Engineer: One methionine seems to sit at the heart of this site, with greasy side chains from the starting binder crowding around it. What are the two proteins?

Analyst: The target is a phasin family protein from Hufsiella arboris, perhaps one domain of it, and the binder is a small designed helical protein. Every structure and every ranking here is the output of a computational model judging predicted interfaces, not a laboratory measurement.
Target sequence: MAILNVSDLLNTMLGAAKESAAEKWPVMKDLATLSFKNISQNLVQIELMKLKGTITEEQSKLLIEMQKNAFKMMLLAQETVGLLIVEHTLNAALDAVRAVVNTAVGWTII
Starting binder: QLSNAKKELIEALLKEFRRPLRQARRLFEQGPADDEDDDGDANFFSLMFNTLYAFLAALSKSPVFSDHDDLDELFAILFED

In silico complex, binder last:
């Protein structure tokens, strides 16, 4: 039985990201929300595929690495956003859901 | 609008996708060594491809990458050996 929920993950990540990005949040919000929604959906799918035995821990970590790099590239494409705030915002969001995700999946994937 | 240094950083980050994509393809081709009737679900390759596609689609809407030539260049970087 899958435990993770897209809306719960997204809302939790958005709350942490907004707090971390501070005055840059209005510039980052639209792309970050899109990216965190995709990340949330992929995390739920990883849990479902793990329950079905159709994904490995190594494959799950590769997907997460790709998602993190995609987030950085999308946000860096904005002129007023630098790498430091992008990484800080991403890490804050992932930190907020780390325990729930890793416990539900049973692997340390974030 | 986008500085050369920032574009180079984005390109360097894009090149980091090459190794995970190659590894993912190899793991998919190896597969678990079973042939069970489970062919209707999202698999690792489909999830990876959908992730990459969603990312490229979002980039195509960015004012930095509004030109199809820029997207073709990024795509070529992604799949270069």
């Amino acid at each position: 039985m899958a435990i993770l929920n897209v809306s719960d993950l997204l809302n939790t990540m958005l709350g942490a990201a907004k707090e971390s990005a501070a005055e840059k949040w209005p510039v980052m919000k639209d792309l970050a929300t899109l990216s965190f929604k995709n990340i949330s959906q992929n995390l739920v799918q990883i849990e479902l595929m793990k329950l079905k035995g159709t994904i490995t821990e190594e494959q799950s970590k590769l997907l997460i690495e790709m998602q993190k790099n995609a987030f950085k590239m999308m946000l860096l494409a904005q002129e007023t956003v630098g790498l430091l705030i992008v990484e800080h915002t991403l890490n804050a969001a992932l930190d907020a859901v780390r325990a729930v995700v890793n416990t539900a999946v049973g692997w340390t994937i974030i | 609008q986008l500085s050369n240094a920032k574009k180079e950083l984005i390109e360097a980050l894009l090149k980091e996708f090459r190794r995970p994509l190659r590894q993912a393809r190899r793991l998919f081709e190896q597969g678990p060594a079973d042939d069970e009737d489970d062919d209707g679900d999202a698999n690792f390759f489909s999830l990876m491809f959908n992730t990459l596609y969603a990312f490229l689609a979002a980039l195509s809407k960015s004012p930095v990458f509004s030109d199809h030539d820029d997207l073709d260049e990024l795509f070529a970087i992604l799949f270069e050996d």
The methionine is the target's Met73. On the target's helices it has greasy company in Met66, Ala70 and Leu76, but polar Asn69 and charged Glu65 and Lys72 lie close by. The binder covers this surface with two helices.

Engineer: The first round combines K6W and F44I. What do the old residues do?

Analyst: Lys6, on the binder's first helix, hydrogen-bonds to the backbone of target Leu76, Gln78, Glu79 and Val81, and its chain rests on Leu76. Phe44, on the second helix, covers target Gln59 and Leu63. The pair is disfavored by the calculation, so the parent sequence stays. The model gives no trustworthy placement for the new side chains. Tryptophan lacks lysine's charge, which may matter beside so much exposed backbone, but the replacements aren't separated.

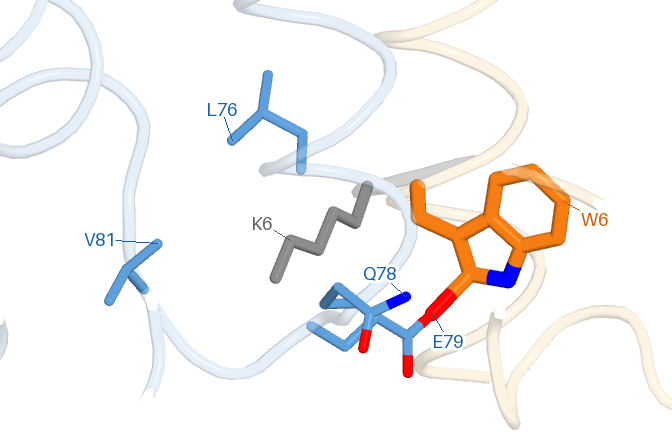
K6W on the binder, near target Leu76, Gln78, Glu79 and Val81; the old side chain is gray, the new one orange and the target's residues blue. Dashes in these pictures mark polar contacts in a single prediction; the text goes by what most predictions agree on, which may be fewer bonds.

Engineer: Next come K6F, F17R and A24M, all on the first helix.

Analyst: Lys6 has the backbone contacts just described. Phe17 lies against target Met66, Asn69, Ala70 and Met73, while Ala24 only grazes Leu62. Predicted affinity is lower, and the parent sequence is kept. Again the complex isn't predicted reliably enough to read new contacts. Arg17 would bring charge to a largely greasy patch, a plausible cost, though any of the three could be responsible.

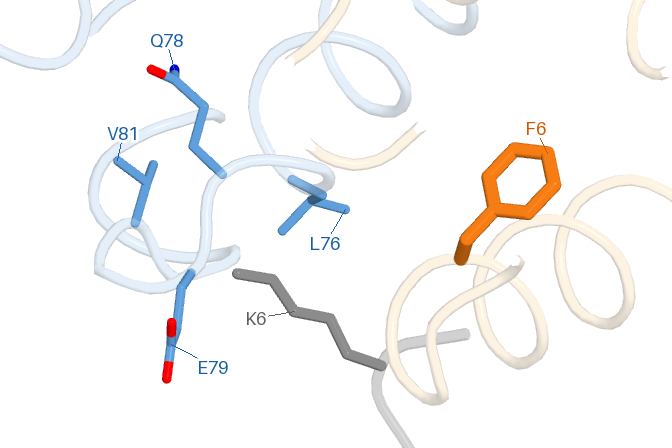
K6F laid onto the earlier design's pose, near target Leu76, Gln78, Glu79 and Val81.

Engineer: V64A stands alone in its round. Where is Val64?

Analyst: In a loop near the binder's end, touching target Ala77. Predicted affinity is essentially unchanged, so the replacement isn't carried forward. The placement of Ala64 is uncertain. Both residues are small and nonpolar, which may be why so little changes.

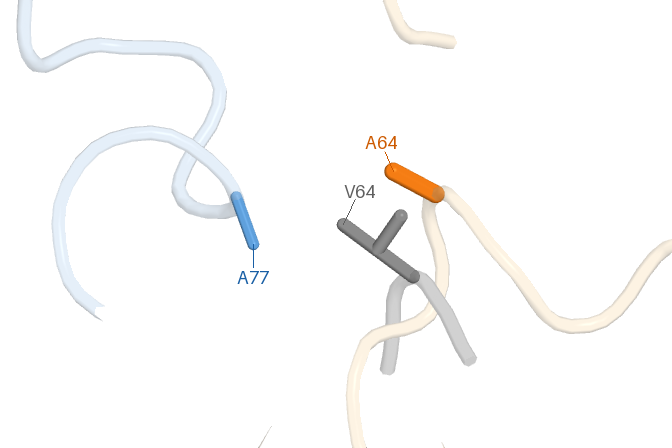
V64A on the binder, near target Ala77.

Engineer: What about D38V with T51I, both on the second helix?

Analyst: Asp38 has no steady contact with the target. Thr51 hydrogen-bonds to target Asn42 and Gln67 and also packs against Gln67. This round is favored by the calculation, and both replacements enter the parent sequence. Ile51 gives up the hydrogen bonds but lies against Leu63, Met66 and Gln67; Val38 still touches nothing steadily, and Leu21 loses Met66. The larger, greasier side chain probably suits Leu63 and Met66, though D38V's share is unknown.

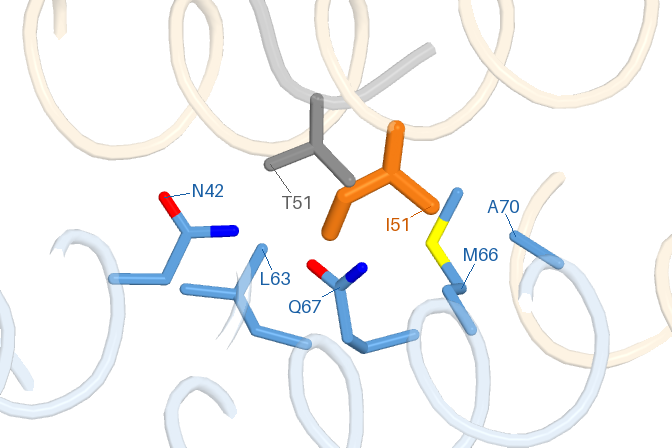
T51I on the binder, near target Asn42, Leu63, Met66, Gln67 and Ala70.

Engineer: On that new parent, the next round tries P20F and L52I.

Analyst: Pro20, on the first helix, touches target Leu62, Glu65 and Met66. Leu52, on the second, has no steady partner. The calculation sees practically no difference, and the parent stays as it is. Phe20 meets the same three residues, Ile52 still meets none, and Phe17 loses Ala70. With the local contacts so alike, a level result is unsurprising.

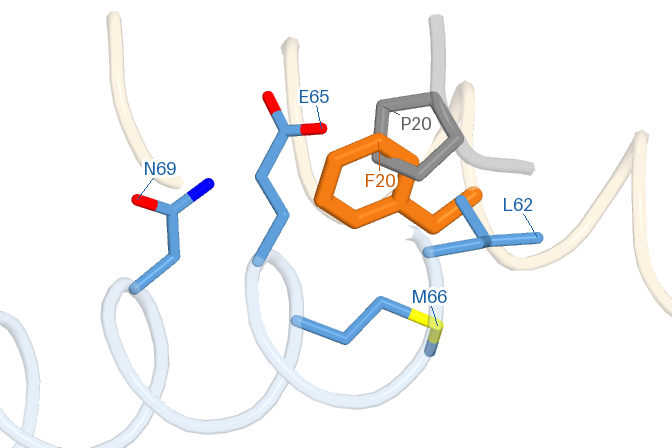
P20F on the binder, near target Leu62, Glu65, Met66 and Asn69.

Engineer: Then L14I, I51V and A58L together. What do they replace?

Analyst: Leu14 packs against target Met73, Ile51 against Leu63, Met66 and Gln67, and Ala58 against Met74. The set is disfavored by the calculation, leaving the parent unchanged. No dependable pose comes back, so the new contacts can't be described. Leu58 is bulkier than the alanine it replaces and may crowd the helices, but the round can't isolate that effect.

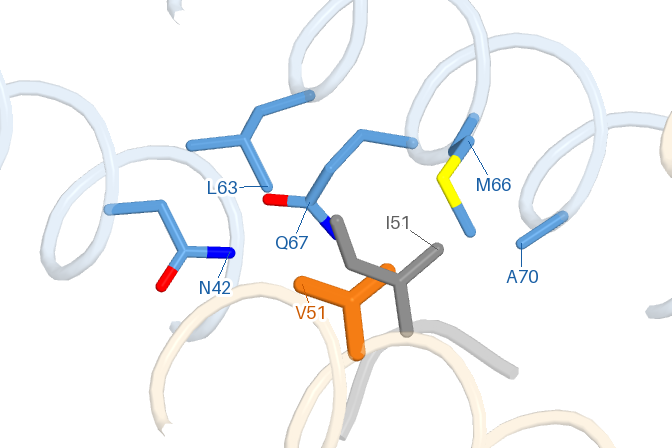
I51V on the binder, near target Asn42, Leu63, Met66, Gln67 and Ala70.

Engineer: The following round changes the first helix at three places: I10F, F17Q and R19E.

Analyst: Ile10 packs on target Leu76. Phe17 covers Met66, Asn69, Ala70 and Met73, and Arg19 makes only marginal contact with Glu65. Predicted affinity is higher, and all three replacements join the parent sequence. Phe10 now reaches Met73 as well as Leu76. Gln17 hydrogen-bonds to Asn69 and to the backbone of Met66, while packing on both residues. Glu19 has no steady contact. Elsewhere, Phe55 gains Asn69 and Ala58 gains Met73, but Lys6 loses Leu76 packing and its bond to Glu79's backbone. A polar side chain facing Asn69 is a sensible match, though the gain belongs to the set.

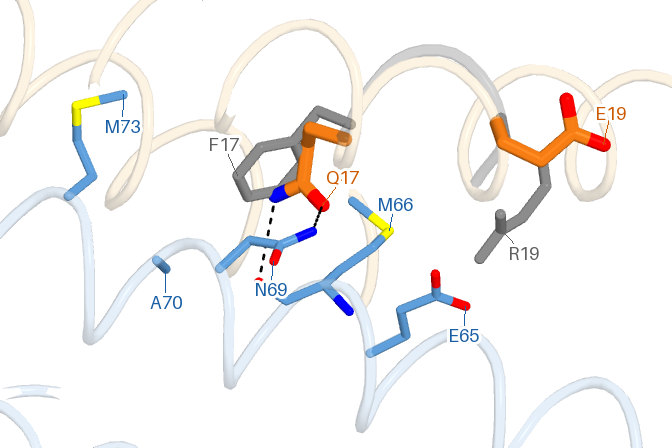
F17Q and R19E on the binder, near target Glu65, Met66, Asn69, Ala70 and Met73.

Engineer: L27R is a single replacement near the end of the first helix. What does Leu27 touch?

Analyst: It lightly touches target Glu58, Gln59 and Leu62. Predicted affinity is much lower, and the parent sequence keeps its leucine. The model can't place Arg27 with confidence. Glu58 might seem to invite a positive charge, yet the likelier story is that a charged side chain is costly beside Leu62. Here, at least, one replacement accounts for the whole drop.

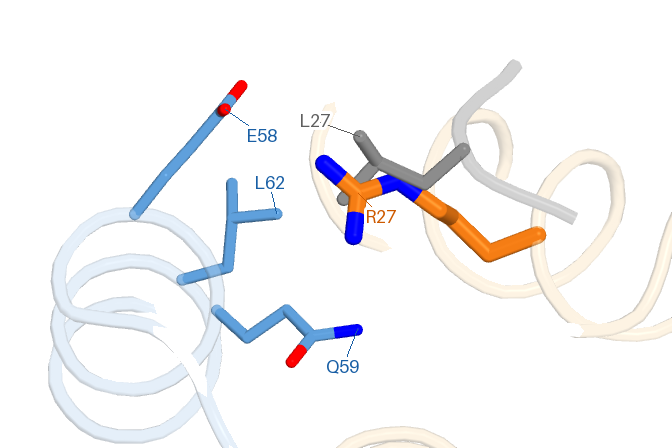
L27R laid onto the earlier design's pose, near target Glu58, Gln59 and Leu62.

Engineer: Now K6M, E16R and L52F.

Analyst: Lys6 hydrogen-bonds to the backbone of target Leu76, Gln78 and Val81. Glu16 sits close to Glu65, an uncomfortable pairing of like charges, and Leu52 just grazes Met66. The round is disfavored by the calculation, so nothing is carried forward. Met6 packs on Leu76 but makes none of lysine's hydrogen bonds, a likely loss. Arg16 exchanges one like-charge clash for another, now with Lys72. Phe52 still only grazes Met66, while Phe10 gains Ala77.

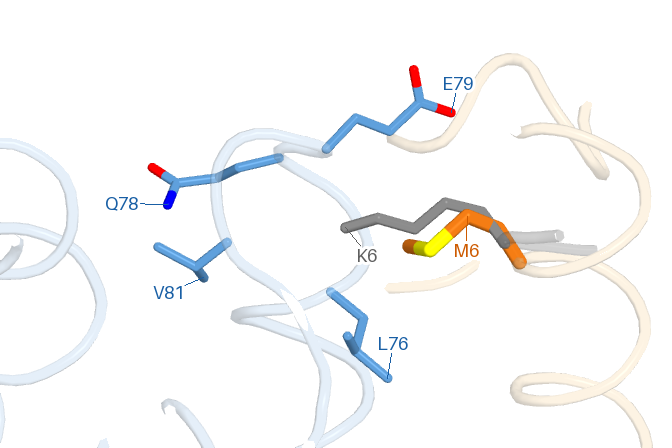
K6M on the binder, near target Leu76, Gln78, Glu79 and Val81.

Engineer: A58I tests that second-helix alanine by itself. What is it touching?

Analyst: Target Met73 and Met74. Predicted affinity falls sharply, and Ala58 remains in the parent. Ile58 actually reaches more of the target, touching Leu31, Leu34 and Met74, but it loses Met73. Phe10 also loses Leu76 and Phe55 loses Asn69, despite gains by Lys6, Gln17 and Leu52. The added bulk probably disturbs the fit around it. More contact at one position needn't mean a better interface.

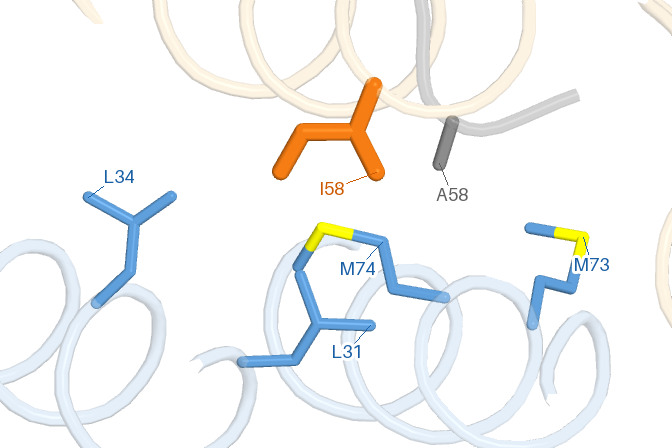
A58I on the binder, near target Leu31, Leu34, Met73 and Met74.

Engineer: P20F returns, this time with V64I. What are the old contacts in the current parent?

Analyst: Pro20 packs on target Glu65 and Met66; Val64 has no steady contact. The pair is favored by the calculation, and both replacements are carried forward. Phe20 adds Leu62 to its neighbors, while Ile64 still lacks a steady one. Lys6 regains Leu76, Leu52 packs on Met66, and Glu16 moves from near Glu65 to hydrogen-bond with Asn69, as Gln17 lets go of Asn69. Phenylalanine's larger greasy surface may help beside Leu62, but P20F was neutral in its earlier company, so the credit stays shared.

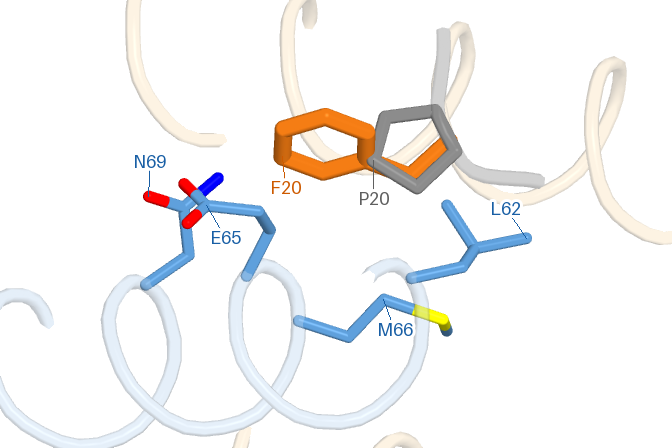
P20F on the binder, near target Leu62, Glu65, Met66 and Asn69.

Engineer: F55M is alone in its round. What does Phe55 do?

Analyst: It packs on target Asn69, Ala70 and Met73 from the second helix. The calculation favors the replacement, and Met55 enters the parent sequence. It keeps Ala70 and Met73 but leaves Asn69. Leu13's backbone now hydrogen-bonds to Asn69, Phe10 gains Ala77 and Leu14 gains Met73; Met48 loses Leu63 and Ala58 loses Met73. Methionine is greasy but slimmer than phenylalanine, which may let the neighbors settle closer.

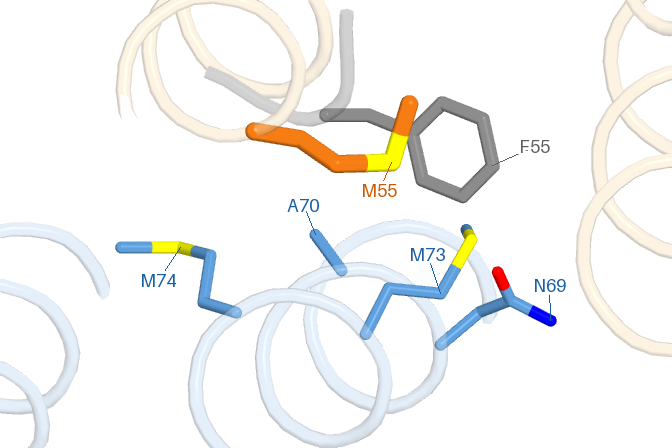
F55M on the binder, near target Asn69, Ala70, Met73 and Met74.

Engineer: The next three are L9I, E16I and Q23T, along the first helix.

Analyst: Leu9 packs on target Leu76 and Leu83, Glu16 hydrogen-bonds to Asn69, and Gln23 packs on Leu62. Predicted affinity is much lower, and the parent is retained. The whole binder shifts. Ile9 touches Leu76 and Glu79, Ile16 packs on Asn69, Lys72 and Met73, and Thr23 touches Leu62, Glu65 and Met66. Lys6 loses Leu76 and its bond to Gln78's backbone. Isoleucine can't replace glutamate's hydrogen bond, a possible contributor, but this round doesn't isolate it.

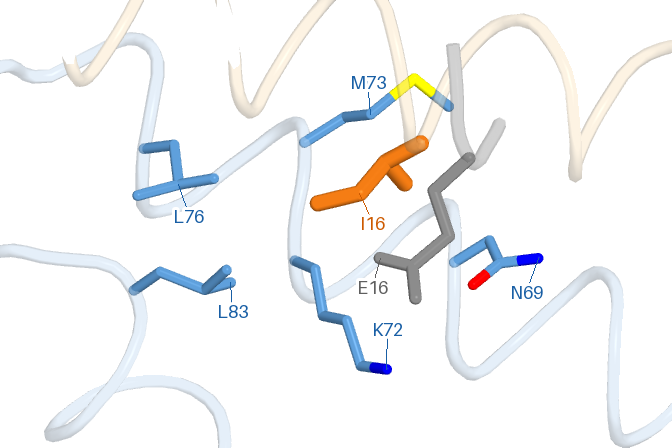
E16I on the binder, with the old binder laid onto the new pose, near target Asn69, Lys72, Met73, Leu76 and Leu83.

Engineer: Q23T then appears by itself. Does Gln23 have other partners?

Analyst: Only target Leu62. The result is level with the parent, which keeps Gln23. Thr23 packs on Leu62 too, and Gln17 regains a hydrogen bond to Asn69. Either side chain seems able to cover Leu62. In this setting Q23T does no harm alone, so the previous round's drop more likely involves L9I, E16I or the combination.

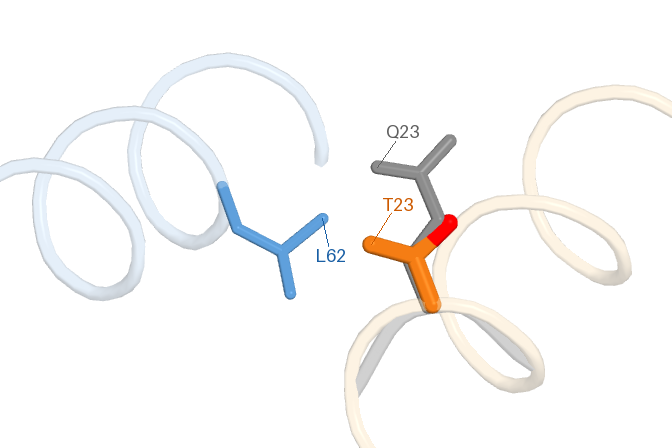
Q23T on the binder, near target Leu62.

Engineer: On the second helix, F44V is paired with A54K.

Analyst: Phe44 packs on target Gln59 and Leu63, and Ala54 brushes Asn38 and Met74. The pair is disfavored by the calculation, so neither is kept. Val44 touches Ile55 and Gln59 but loses Leu63. Lys54 gains a hydrogen bond and packing with Asn38. Elsewhere, Leu27 gains Leu62 and a backbone hydrogen bond to Gln59, and Ala42 gains Gln45, while Leu13 loses its bond to Asn69, Phe20 loses Leu62 and Asn43 loses Met49. Valine's smaller surface may be part of the cost.

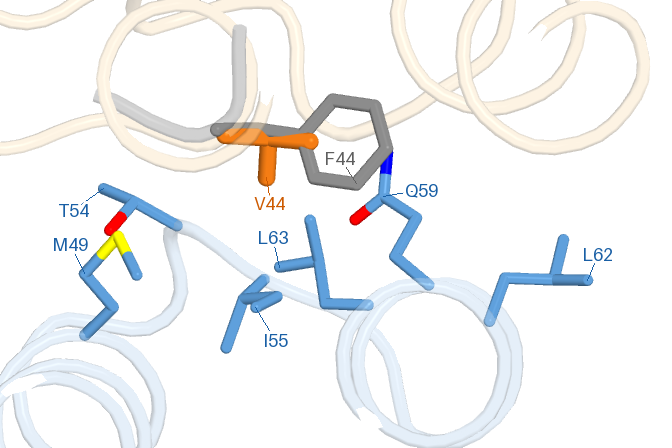
F44V on the binder, near target Met49, Thr54, Ile55, Gln59, Leu62 and Leu63.

Engineer: Next, L14W, Q17V and L21M.

Analyst: Leu14 packs on target Met73 and Leu21 on Met66. Gln17 hydrogen-bonds to Met66's backbone and packs on Met66 and Asn69. Predicted affinity drops heavily, and the parent stands. Trp14 still meets Met73, but Val17 merely skims Asn69 and Met73, and Met21 has no steady contact. Phe20 gains Asn69; Ser62 loses Ala77. Valine's side chain can't hydrogen-bond, a probable loss at position 17, though the other two may contribute.

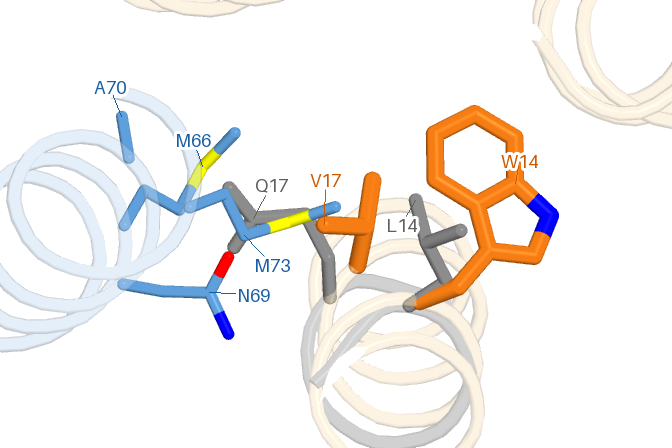
Q17V and L14W on the binder, near target Met66, Asn69, Ala70 and Met73.

Engineer: K6R with E16I keeps the positive charge at position 6. What is at stake?

Analyst: Lys6's hydrogen bonds to the backbone of target Leu76, Gln78 and Val81, its packing on Leu76, and Glu16's hydrogen bond to Asn69. The calculation strongly disfavors the pair, and the parent is unchanged. Arg6 forms a salt bridge with Glu79 instead, and Ile16 packs on Asn69, Lys72 and Met73. The binder shifts, and Phe10 loses Met73 and Leu76. Positive charge alone doesn't seem to reproduce lysine's role, though E16I clouds the test.

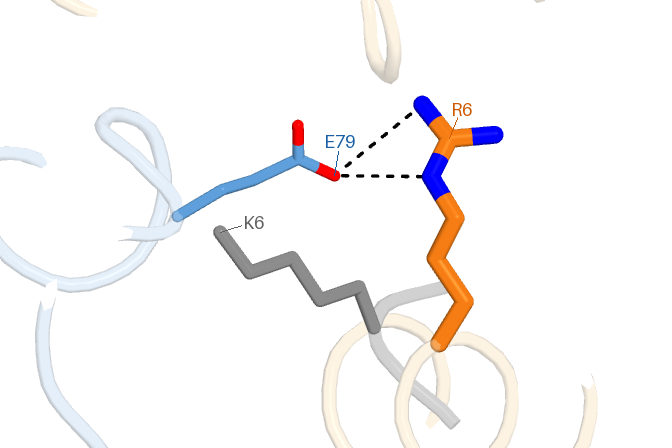
K6R on the binder, with the old binder laid onto the new pose, near target Glu79.

Engineer: E16H comes with M48I. What are the starting contacts?

Analyst: Glu16 hydrogen-bonds to target Asn69, and Met48 packs on Met66. Predicted affinity is again far lower, and both originals remain. His16 keeps the Asn69 bond and packs on Asn69 and Lys72, while Ile48 barely reaches Leu63 and Met66. The pose moves, and Lys6 loses Leu76 and its bond to Gln78's backbone. That loss may explain part of the drop; which replacement causes the shift is unclear.

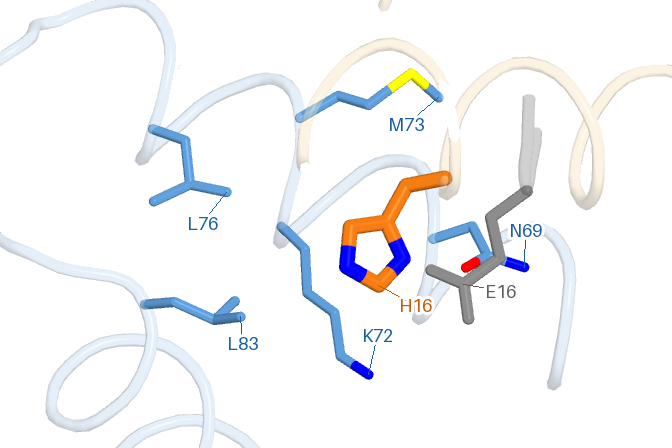
E16H on the binder, with the old binder laid onto the new pose, near target Asn69, Lys72, Met73, Leu76 and Leu83.

Engineer: And G31I, in a loop of the binder?

Analyst: Gly31 has no steady target contact. The replacement is disfavored by the calculation, so the glycine stays. Ile31 doesn't touch the target steadily either. Met55 gains Met74, while Leu9 loses Leu76 and Leu13's backbone loses Asn69. Contacts at the site itself don't explain the result.

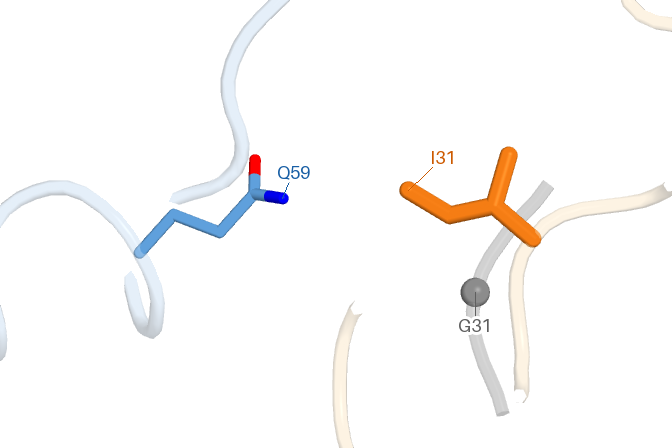
G31I on the binder, near target Gln59.

Engineer: Which sequence stands at the end?

Analyst: The parent that adopted F55M. It carries D38V, T51I, I10F, F17Q, R19E, P20F, V64I and F55M, and its predicted affinity is much higher than the starting design's.
Final binder: QLSNAKKELFEALLKEQREFLRQARRLFEQGPADDEDVDGDANFFSLMFNILYAMLAALSKSPIFSDHDDLDELFAILFED

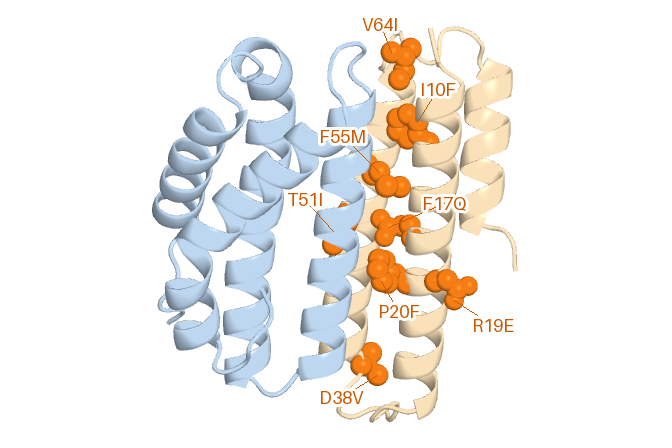
The whole final complex, with the target pale blue, the binder pale orange and the side chains that differ from the start shown as orange spheres.

Engineer: So what does this target want from a binder?

Analyst: The predictions favor a greasy core around target Met66, Met73 and Leu76, built from Phe10, Leu13, Leu14, Ile51 and Met55. Met55 has the clearest support, having been tested alone. Toward Leu62 and Leu63, they favor Phe20, Leu27 and Phe44; a charge at position 27 is the clearest thing to avoid.

Polar side chains matter at a few spots. Lysine at position 6 serves the exposed backbone around Leu76 to Val81, and no tested replacement is favored, though each came with others. Gln17 and Glu16 suit the neighborhood of Asn69, with the same caution about combined replacements.

Position 58 should stay small: isoleucine alone is strongly disfavored, even with added contacts. Gly31 is also best left alone, for reasons the contacts don't reveal. Position 23 is more forgiving. Whether the final design really binds remains unknown.